# Mutating an antibody Fv against UPF0102 protein J421_3528

The surface this antibody covers on UPF0102 protein J421_3528, from Gemmatimonadota, consists mainly of a helix and the protein's C-terminal tail. Both mix aromatic and aliphatic side chains with charged ones. All structures and outcomes described here are computed, and none has been measured.

Target sequence: MTDVRQGTGALGERVAARWLLRHGWTIVAHRFRSGHRDLDLVARRGADVAFVEVKARRGLGFGDPVEAVGWRKRRELVRSAWVWIDRCGRPGEAYRFDVIGVLLTRSGARIRHVEHAFDVPARC

Starting antibody: VH: EVKLVESGGGLVQPGGSLRLACATSGFTFSDHAMSWVRQPPGKALEWLGFIRTKSQGDTTEYSASVKGRFTISRDNSQSSLYLQMNTLRAEDSATYYCARFDYDAGSELAYWGQGTLVTVSA VL: DIVMTQSPSSLAVSAGEKVTMNCKSSQSLLYPDYGMNFLAWYQQKPGQSPKLLIYWASDRYSGVPDRFTGSGSGTDFALTISSVQAEDLAVYYCKQSYSLSTFGGGTKLEIK

Predicted complex (target, then binder):
Amino acid sequence: MTDVRQGTGALGERVAARWLLRHGWTIVAHRFRSGHRDLDLVARRGADVAFVEVKARRGLGFGDPVEAVGWRKRRELVRSAWVWIDRCGRPGEAYRFDVIGVLLTRSGARIRHVEHAFDVPARC
Amino acid sequence: EVKLVESGGGLVQPGGSLRLACATSGFTFSDHAMSWVRQPPGKALEWLGFIRTKSQGDTTEYSASVKGRFTISRDNSQSSLYLQMNTLRAEDSATYYCARFDYDAGSELAYWGQGTLVTVSA
Amino acid sequence: DIVMTQSPSSLAVSAGEKVTMNCKSSQSLLYPDYGMNFLAWYQQKPGQSPKLLIYWASDRYSGVPDRFTGSGSGTDFALTISSVQAEDLAVYYCKQSYSLSTFGGGTKLEIK
């Protein structure tokens, strides 16, 4: 489904989720809600858990939609990640944030997966 | 509304054992980690340990002061938390509270019971 | 284990005064590079169970009046009450949650 009226972000998240599934991840949460910033996707592969920020654009002539996540946004995302970890995390899992850039074109989508965009070190 | 009610406190001799219970209502118990905290009369709060959610395997962590002597457990079908206390000492005399985490508040202890008094005396 | 030290152990003030109490940890509670401190403040009124006031060093819990302010980072933290009211008579505890949990020894606040 590619209806522009449903929003580029929602389509981008579906595209990113399918891409993660094809690469061996299980999607364990989509738009995980807390009292803080929502997490776009949470994915698990073995003992690895990636919190995935999805950045999507439409059009031609634009560069890679992926850009650095600013300090303030990182702080809010990490707060939300710890809500998920404290509620759902398992001993021995490793946590990180990834970014998936999705460029939506007429012919399909171009994906850039930036692994380990920033760390979520253990505490305890 | 969230309610936590401790029971099972009383008088016990040194070296004895006692089992405390915390009956809960007003939330899905199995989805929440739970903690025990004690307070000797006139003294500071002391965190004792916690037990994780059902989906996390009901795993536990303990403070050094009680590790090996106290066991935290839960019965998810009865929405109840337990503290088994063995080899009790005079310094274990305290009011014992159960508490529930609020994950949106930094995973801090936002909900508390009224406490149950344990007195260890010869 | 992380040791939490509170000072002063007690103080007495008149209603309307500003109060600051301190909490020091034996290790940094600052989560790397994110400006998050795993430090909370609890209030315990006479004869009552503790109540959460502040989490992440500076965030007020729901329903907590804005006269309560948490501050500090790393190893040094403070709780400030900008205009003390009679109902603020309590013992105040800090607690770290960086590694398991540890309460401080408490600060008793009395109203003259």

Antibody residues are marked HC (heavy chain) or LC (light chain) and numbered sequentially along each chain; unmarked residues belong to the target. Each mutant is built on, and compared with, the best design so far, called the template.

## HC Ala33Val, HC Gln56Arg and LC Asp33Asn

HC Ala33, in CDR-H1, has no steady target contact. HC Gln56, in CDR-H2, hydrogen-bonds to the backbone of Asp86 and Gly89 and lies against Arg87 and Cys88. The backbone of LC Asp33, in CDR-L1, bonds to Trp71. Introduced together, the mutations produce a large predicted gain in binding, and this mutant becomes the template.

The pose shifts. HC Arg56 lies along Ile85, Gly89 and Arg90, bonding to the Arg90 backbone. LC Asn33 adds a backbone bond to Arg74, while HC Val33 grazes Asp86 and Arg123. Elsewhere, HC Asp31, HC Phe50 and HC Thr53 gain contacts, and HC Ser107 loses Asp86. Arginine's reach may help, but the credit cannot be divided.

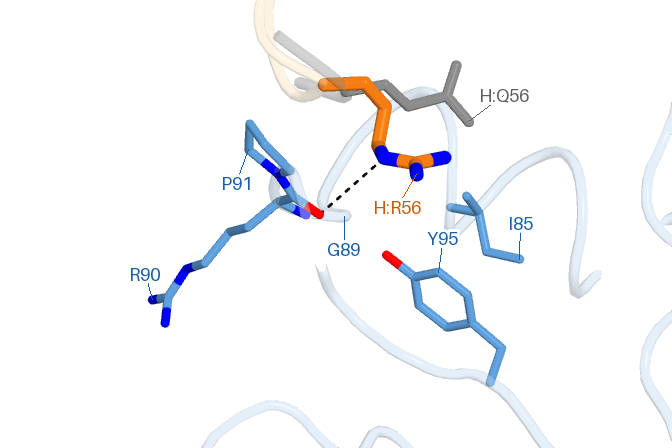
HC Gln56Arg near Ile85, Gly89 and Arg90, with the old binder laid onto the new pose (old side chain gray, new orange, target blue). Throughout, dashed lines are the polar contacts of just the one model drawn; some don't hold up in repeat predictions, and the text doesn't count them.

## HC Arg56Lys and LC Tyr34Leu

HC Arg56 holds the loop after the helix. LC Tyr34, in CDR-L1, contacts Arg74, Val78, Phe118, Asp119 and Pro121, and hydrogen-bonds to Arg75 and the Asp119 backbone. The double change is predicted to hurt binding badly.

No reliable pose emerges. Lysine keeps the charge but has fewer hydrogen-bonding groups, and leucine lacks both ring and hydroxyl; either could matter.

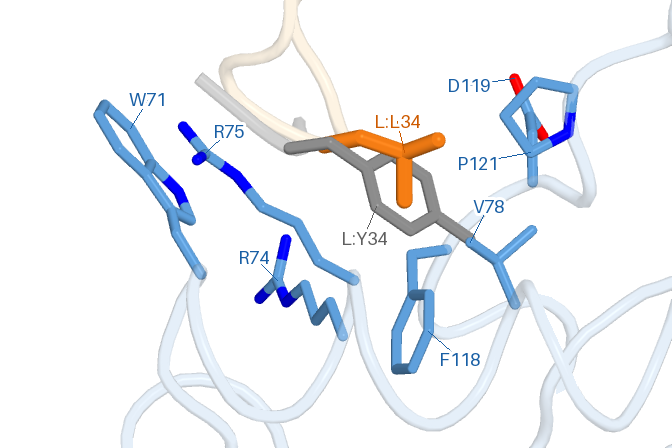
LC Tyr34Leu, overlaid on the template's pose, among Arg74, Val78, Phe118 and Pro121.

## HC Thr53Asn and LC Tyr55Ser

HC Thr53, in CDR-H2, rests on Asp86 and bonds to its backbone, while framework residue LC Tyr55 bonds to Arg79. With these mutations, the antibody is expected to grip the target far worse.

Its placement becomes uncertain. Both replacements remain polar, but serine is much shorter and asparagine differently shaped, so the bonds may be out of reach.

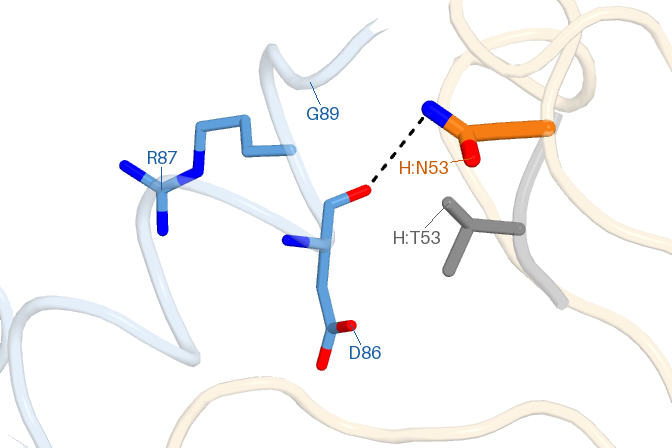
HC Thr53Asn beside Asp86, Arg87 and Gly89.

## HC Arg56Glu, HC Tyr103Asp and LC Tyr55Trp

HC Tyr103, in CDR-H3, covers Trp82, Val83 and Asp86 and bonds to Arg79 and Asp86. HC Arg56 contacts Ile85 through its side chain, and LC Tyr55 bonds to Arg79. Introduced into the template, the mutations produce a large computed loss in binding.

No dependable pose results. Two new carboxylates near Asp86 could be repelled, and a ring is lost from the helix face.

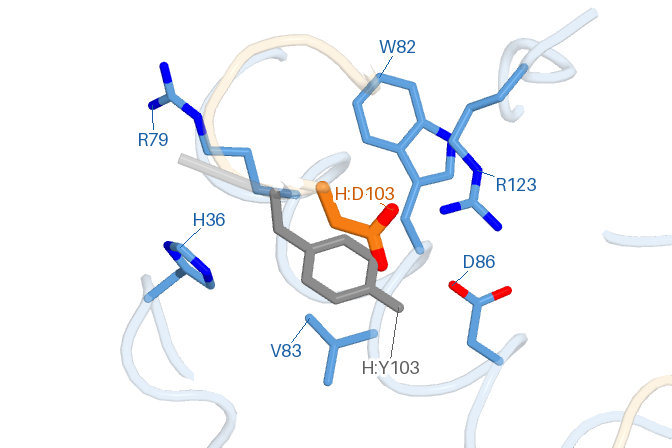
HC Tyr103Asp, overlaid on the template's pose, near Trp82, Val83 and Asp86.

## LC Asn33Trp and LC Trp56Asn

LC Asn33 bonds through its backbone to Trp71 and Arg74. LC Trp56, in CDR-L2, spreads over Arg75, Val78, Arg79 and Trp82. The change is predicted to hurt binding severely.

The mutant finds no convincing position. Asparagine probably cannot cover the helix as tryptophan does, and the new tryptophan may be too bulky.

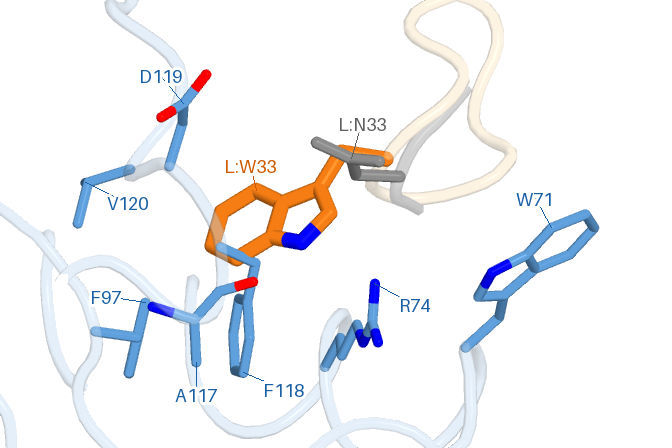
LC Asn33Trp, overlaid on the template's pose, near Trp71, Arg74 and Phe118.

## HC Arg56Gln, LC Asn33Gly and LC Met36Phe

HC Arg56 bonds to the Arg90 backbone, LC Asn33 to Trp71 and Arg74, and LC Met36, in CDR-L1, leans on Arg75. With all three replaced, the modelled grip is far worse.

There is no trustworthy pose. Glutamine gives up arginine's reach and charge, glycine may loosen CDR-L1, and phenylalanine is less adaptable than methionine.

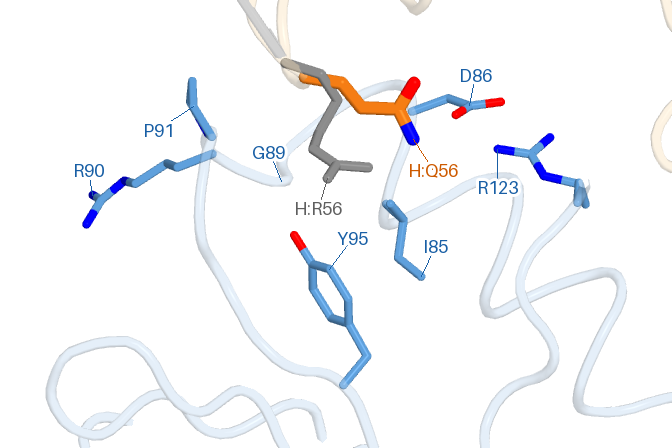
HC Arg56Gln, overlaid on the template's pose, near Ile85, Asp86 and Arg90.

## HC Arg56Phe, HC Tyr103Glu and LC Ser99Met

HC Arg56 and HC Tyr103 hold the end of the helix, whereas LC Ser99, in CDR-L3, only brushes Cys124. In the template, these mutations produce a steep predicted loss in binding.

The complex is left unresolved. Phenylalanine cannot donate arginine's hydrogen bond, and glutamate again puts negative charge near Asp86.

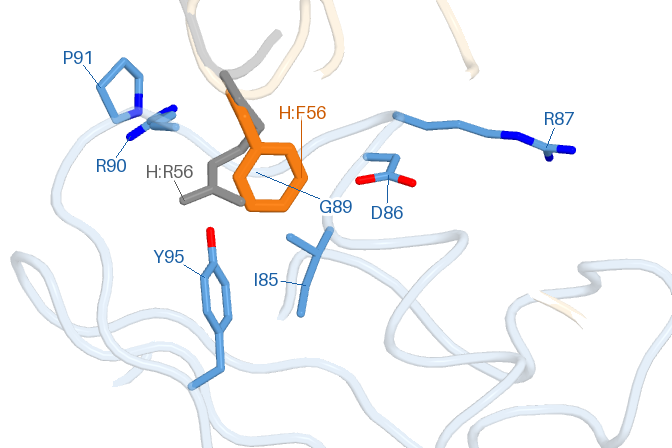
HC Arg56Phe, overlaid on the template's pose, near Ile85, Gly89 and Arg90.

## HC Arg56Gln, HC Asp104Glu and LC Tyr31Phe

HC Arg56 contacts Ile85, Gly89 and Arg90. HC Asp104, in CDR-H3, bonds to His36, and LC Tyr31, in CDR-L1, rests on Asp119 and Pro121. The change is computed to hurt binding greatly.

No firm pose appears. Two of the substitutions are conservative, which casts suspicion on losing the arginine without proving it responsible.

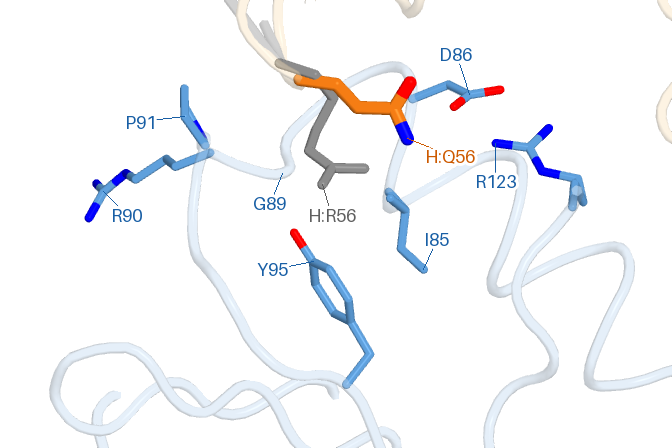
HC Arg56Gln, overlaid on the template's pose, beside Ile85, Gly89 and Arg90.

## LC Asn33Phe and LC Ser101Asp

LC Asn33 bonds to Trp71 and Arg74 through its backbone, and LC Ser101, in CDR-L3, scarcely reaches Cys124. With these mutations, the antibody is predicted to grip the target better, and the mutant becomes the template.

LC Phe33 keeps the Arg74 bond and lays its ring against Arg74 and Phe118, while LC Asp101 forms a salt bridge with Arg123. Added nonpolar contact and charge pairing are both plausible contributors. HC Arg56 leaves Arg90, pairs with Asp86 and joins HC Arg52 in bonding to the Cys124 backbone. The heavy chain loses bonds to Arg79 and His36.

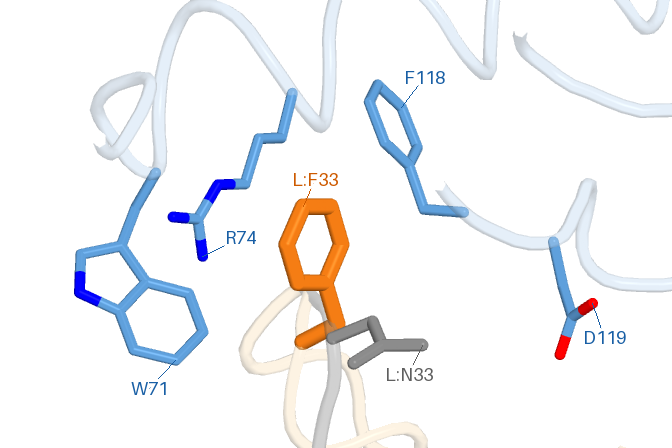
LC Asn33Phe beside Trp71, Arg74, Phe118 and Asp119.

## HC Val33Leu, HC Tyr103Arg and HC Glu108Pro

HC Val33 now rests on Cys124, HC Tyr103 covers Trp82, Val83 and Asp86, and HC Glu108, in CDR-H3, grazes Arg123. Introduced into the template, the mutations produce a large predicted loss in binding.

No credible pose forms. Like the acids before it, arginine removes the ring at HC 103, which may matter more than charge. Proline could also distort the loop.

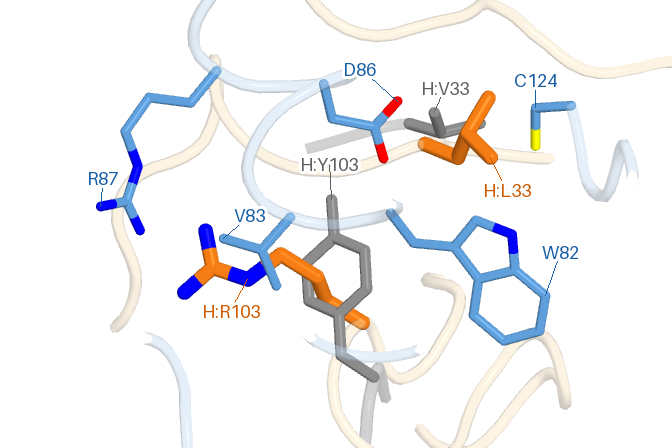
HC Tyr103Arg and HC Val33Leu, overlaid on the template's pose, near Trp82, Asp86 and Cys124.

## LC Tyr34His, LC Ser97Asp and LC Leu100His

LC Tyr34 bridges helix and tail. In CDR-L3, LC Ser97 lies against Arg123, which LC Leu100 just brushes. The change is expected to hurt binding sharply.

The binding position is undetermined. Histidine may be too short to replace tyrosine, and another acid offered to Arg123 does not rescue the combination.

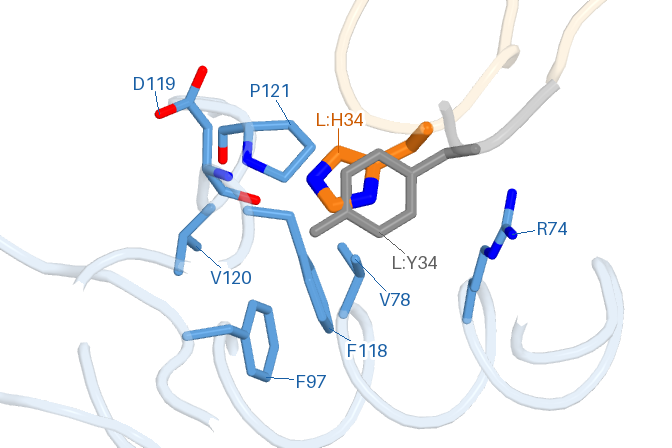
LC Tyr34His, overlaid on the template's pose, among Val78, Phe118, Asp119 and Pro121.

## LC Tyr34Glu and LC Trp56Glu

LC Tyr34 sits between Val78 and Phe118, and LC Trp56 now rests on Arg75. With both replaced, the predicted grip is far worse.

The antibody adopts a different pose, with LC Glu34 bonding to His30 and LC Glu56 pairing with Arg14 and Arg18. Salt bridges elsewhere apparently cannot compensate for the lost aromatic contacts.

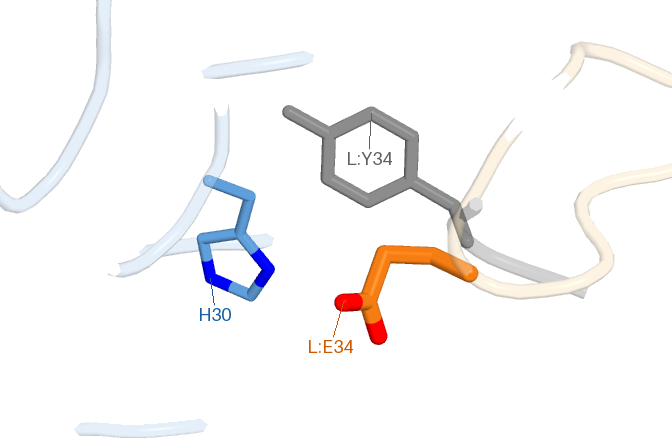
LC Tyr34Glu beside His30, with the old binder laid onto the new pose.

## LC Gly35Tyr and LC Ser97Tyr

LC Gly35, in CDR-L1, makes a backbone bond to Arg75, and LC Ser97 touches Arg123. Introduced together, the mutations produce essentially no net change in computed binding, so the template stays.

LC Tyr35 keeps the bond and reaches Trp71, while LC Tyr97 lies on Arg123. HC Glu108 gains a salt bridge to Arg123 and LC Trp56 reaches Trp82, but LC Tyr34 loses packing against Asp119 and LC Phe38 against Pro121. Gains and losses may cancel.

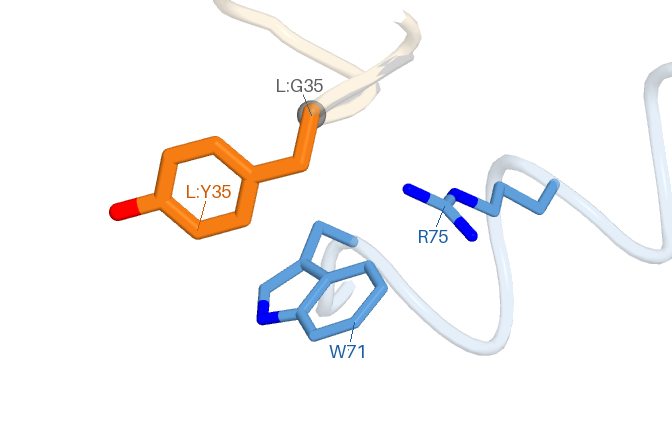
LC Gly35Tyr beside Trp71 and Arg75.

## LC Tyr31Leu, LC Met36Asp and LC Tyr98Val

LC Tyr31 rests on Pro121, LC Met36 on Arg75 and Val78, and LC Tyr98, in CDR-L3, skims Ala122. The change is predicted to hurt binding badly.

No reliable complex emerges. Aspartate probably suits nonpolar Val78 poorly, and leucine offers Pro121 no flat ring.

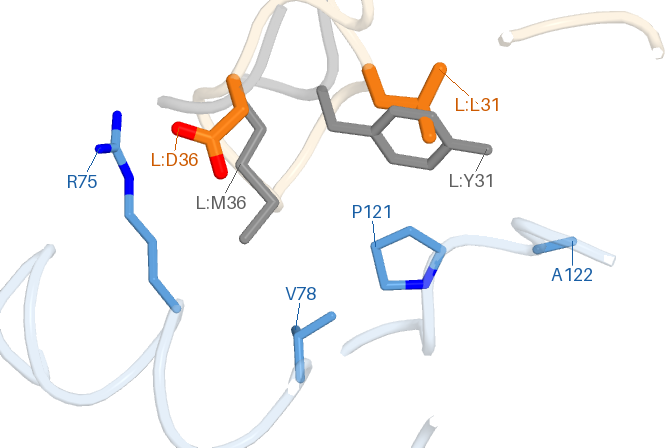
LC Met36Asp and LC Tyr31Leu, overlaid on the template's pose, near Arg75, Val78 and Pro121.

## HC Arg56Gln and LC Tyr34Phe

HC Arg56 pairs with Asp86, and the hydroxyl of LC Tyr34 bonds to the Asp119 backbone. With these mutations, the antibody is modelled to grip far worse.

The pose is again uncertain. Each substitution roughly preserves shape but removes a specific polar interaction, and either loss could be responsible.

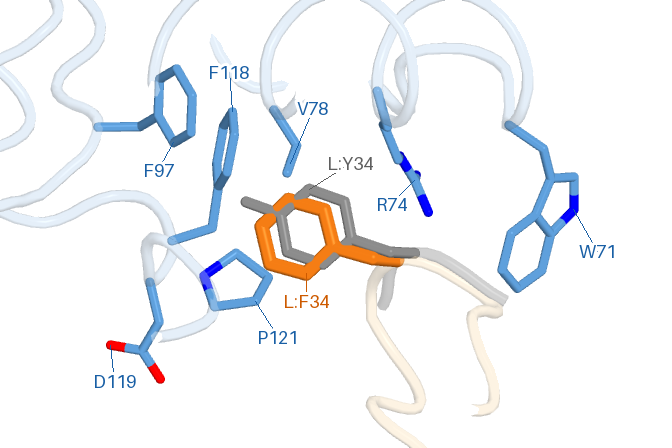
LC Tyr34Phe, overlaid on the template's pose, among Val78, Phe118 and Asp119.

## LC Gly35Asn and LC Tyr98Trp

LC Gly35 bonds to Arg75, and LC Tyr98 makes glancing contact with Ala122. In the template, these mutations leave predicted binding about the same, and they are not retained.

LC Asn35 keeps the backbone bond and touches Trp71, while LC Trp98 has no steady contact. LC Tyr31 gains a bond to Asp119, but the same Asp119 and Pro121 packing is lost as with LC Tyr35. Position LC 35 seems tolerant because its bond needs no side chain.

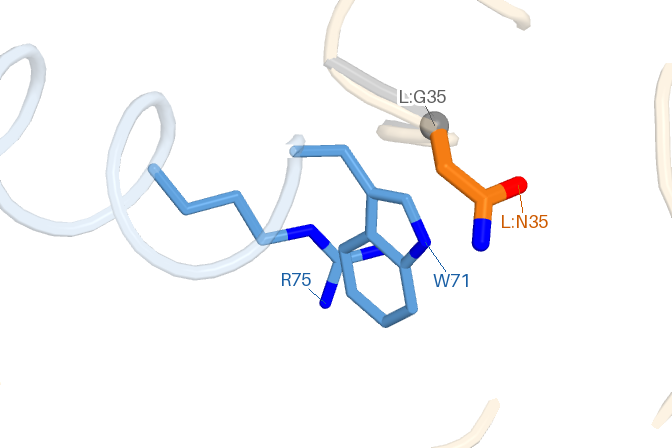
LC Gly35Asn beside Trp71 and Arg75.

## HC Ser55Gln, LC Phe33Tyr and LC Ser97Trp

HC Ser55, in CDR-H2, bonds to the backbone of Arg87 and Gly89 and touches Cys88. LC Phe33 lies on Arg74 and Phe118, and LC Ser97 on Arg123. The change is computed to hurt binding severely.

No convincing pose remains. Glutamine may be too long for serine's close backbone bonds. Tyrosine was tolerated at LC 97, though tryptophan need not be.

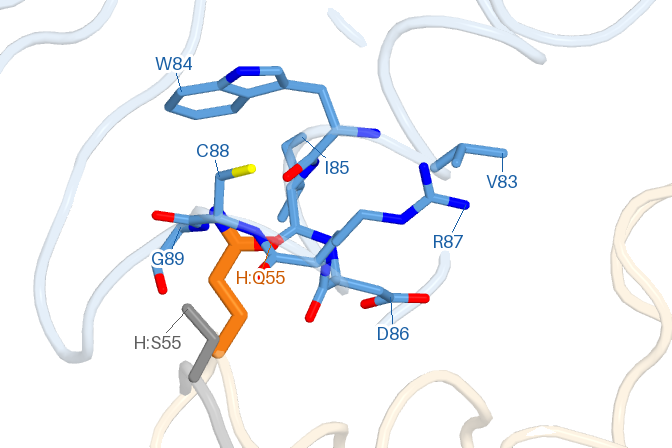
HC Ser55Gln beside Arg87, Cys88 and Gly89.

## The resulting design

The best design is the template formed by LC Asn33Phe and LC Ser101Asp. It differs from the start by HC Ala33Val, HC Gln56Arg, LC Asp33Phe and LC Ser101Asp, and is predicted to bind far better, with a confidently modelled interface.

Final sequence: VH: EVKLVESGGGLVQPGGSLRLACATSGFTFSDHVMSWVRQPPGKALEWLGFIRTKSRGDTTEYSASVKGRFTISRDNSQSSLYLQMNTLRAEDSATYYCARFDYDAGSELAYWGQGTLVTVSA VL: DIVMTQSPSSLAVSAGEKVTMNCKSSQSLLYPFYGMNFLAWYQQKPGQSPKLLIYWASDRYSGVPDRFTGSGSGTDFALTISSVQAEDLAVYYCKQSYSLDTFGGGTKLEIK

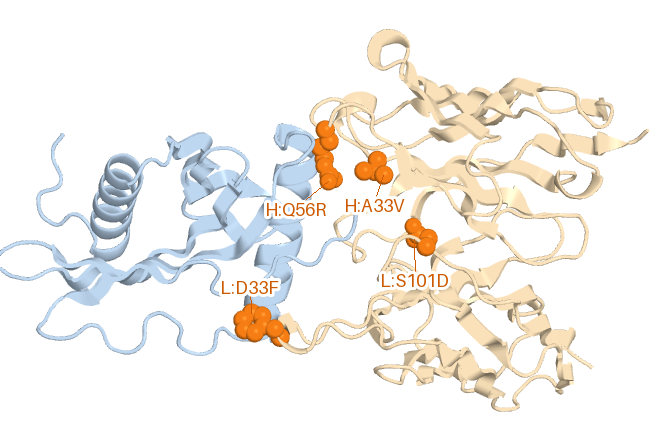
The whole final complex, with the target pale blue, the binder pale orange and side chains that differ from the start as orange spheres.

## What this target wants from a binder

The predictions favor a binder that holds helix and tail together. On the heavy chain, they favor arginine at HC 56 to pair with Asp86, small hydroxyl side chains at HC 53 and HC 55 to meet the backbone at the helix end, and tyrosine at HC 103 over Trp82 and Val83. HC Val33 and HC Phe50 give Cys124 a nonpolar seat.

On the light chain, they favor tyrosine at LC 34 between helix and tail, phenylalanine at LC 33 against Arg74 and Phe118, and aspartate at LC 101 facing Arg123. LC Tyr31, LC Met36 and LC Trp56 supply packing around Pro121, Val78 and Arg75. Positions LC 35, LC 97 and LC 98 accept some larger residues without predicted benefit.

The predictions disfavor replacing HC Arg56, HC Tyr103 or LC Tyr34, and trading packing side chains for acids merely because the target is rich in arginine. Since every mutant combines several mutations, these preferences remain inferences about the individual positions.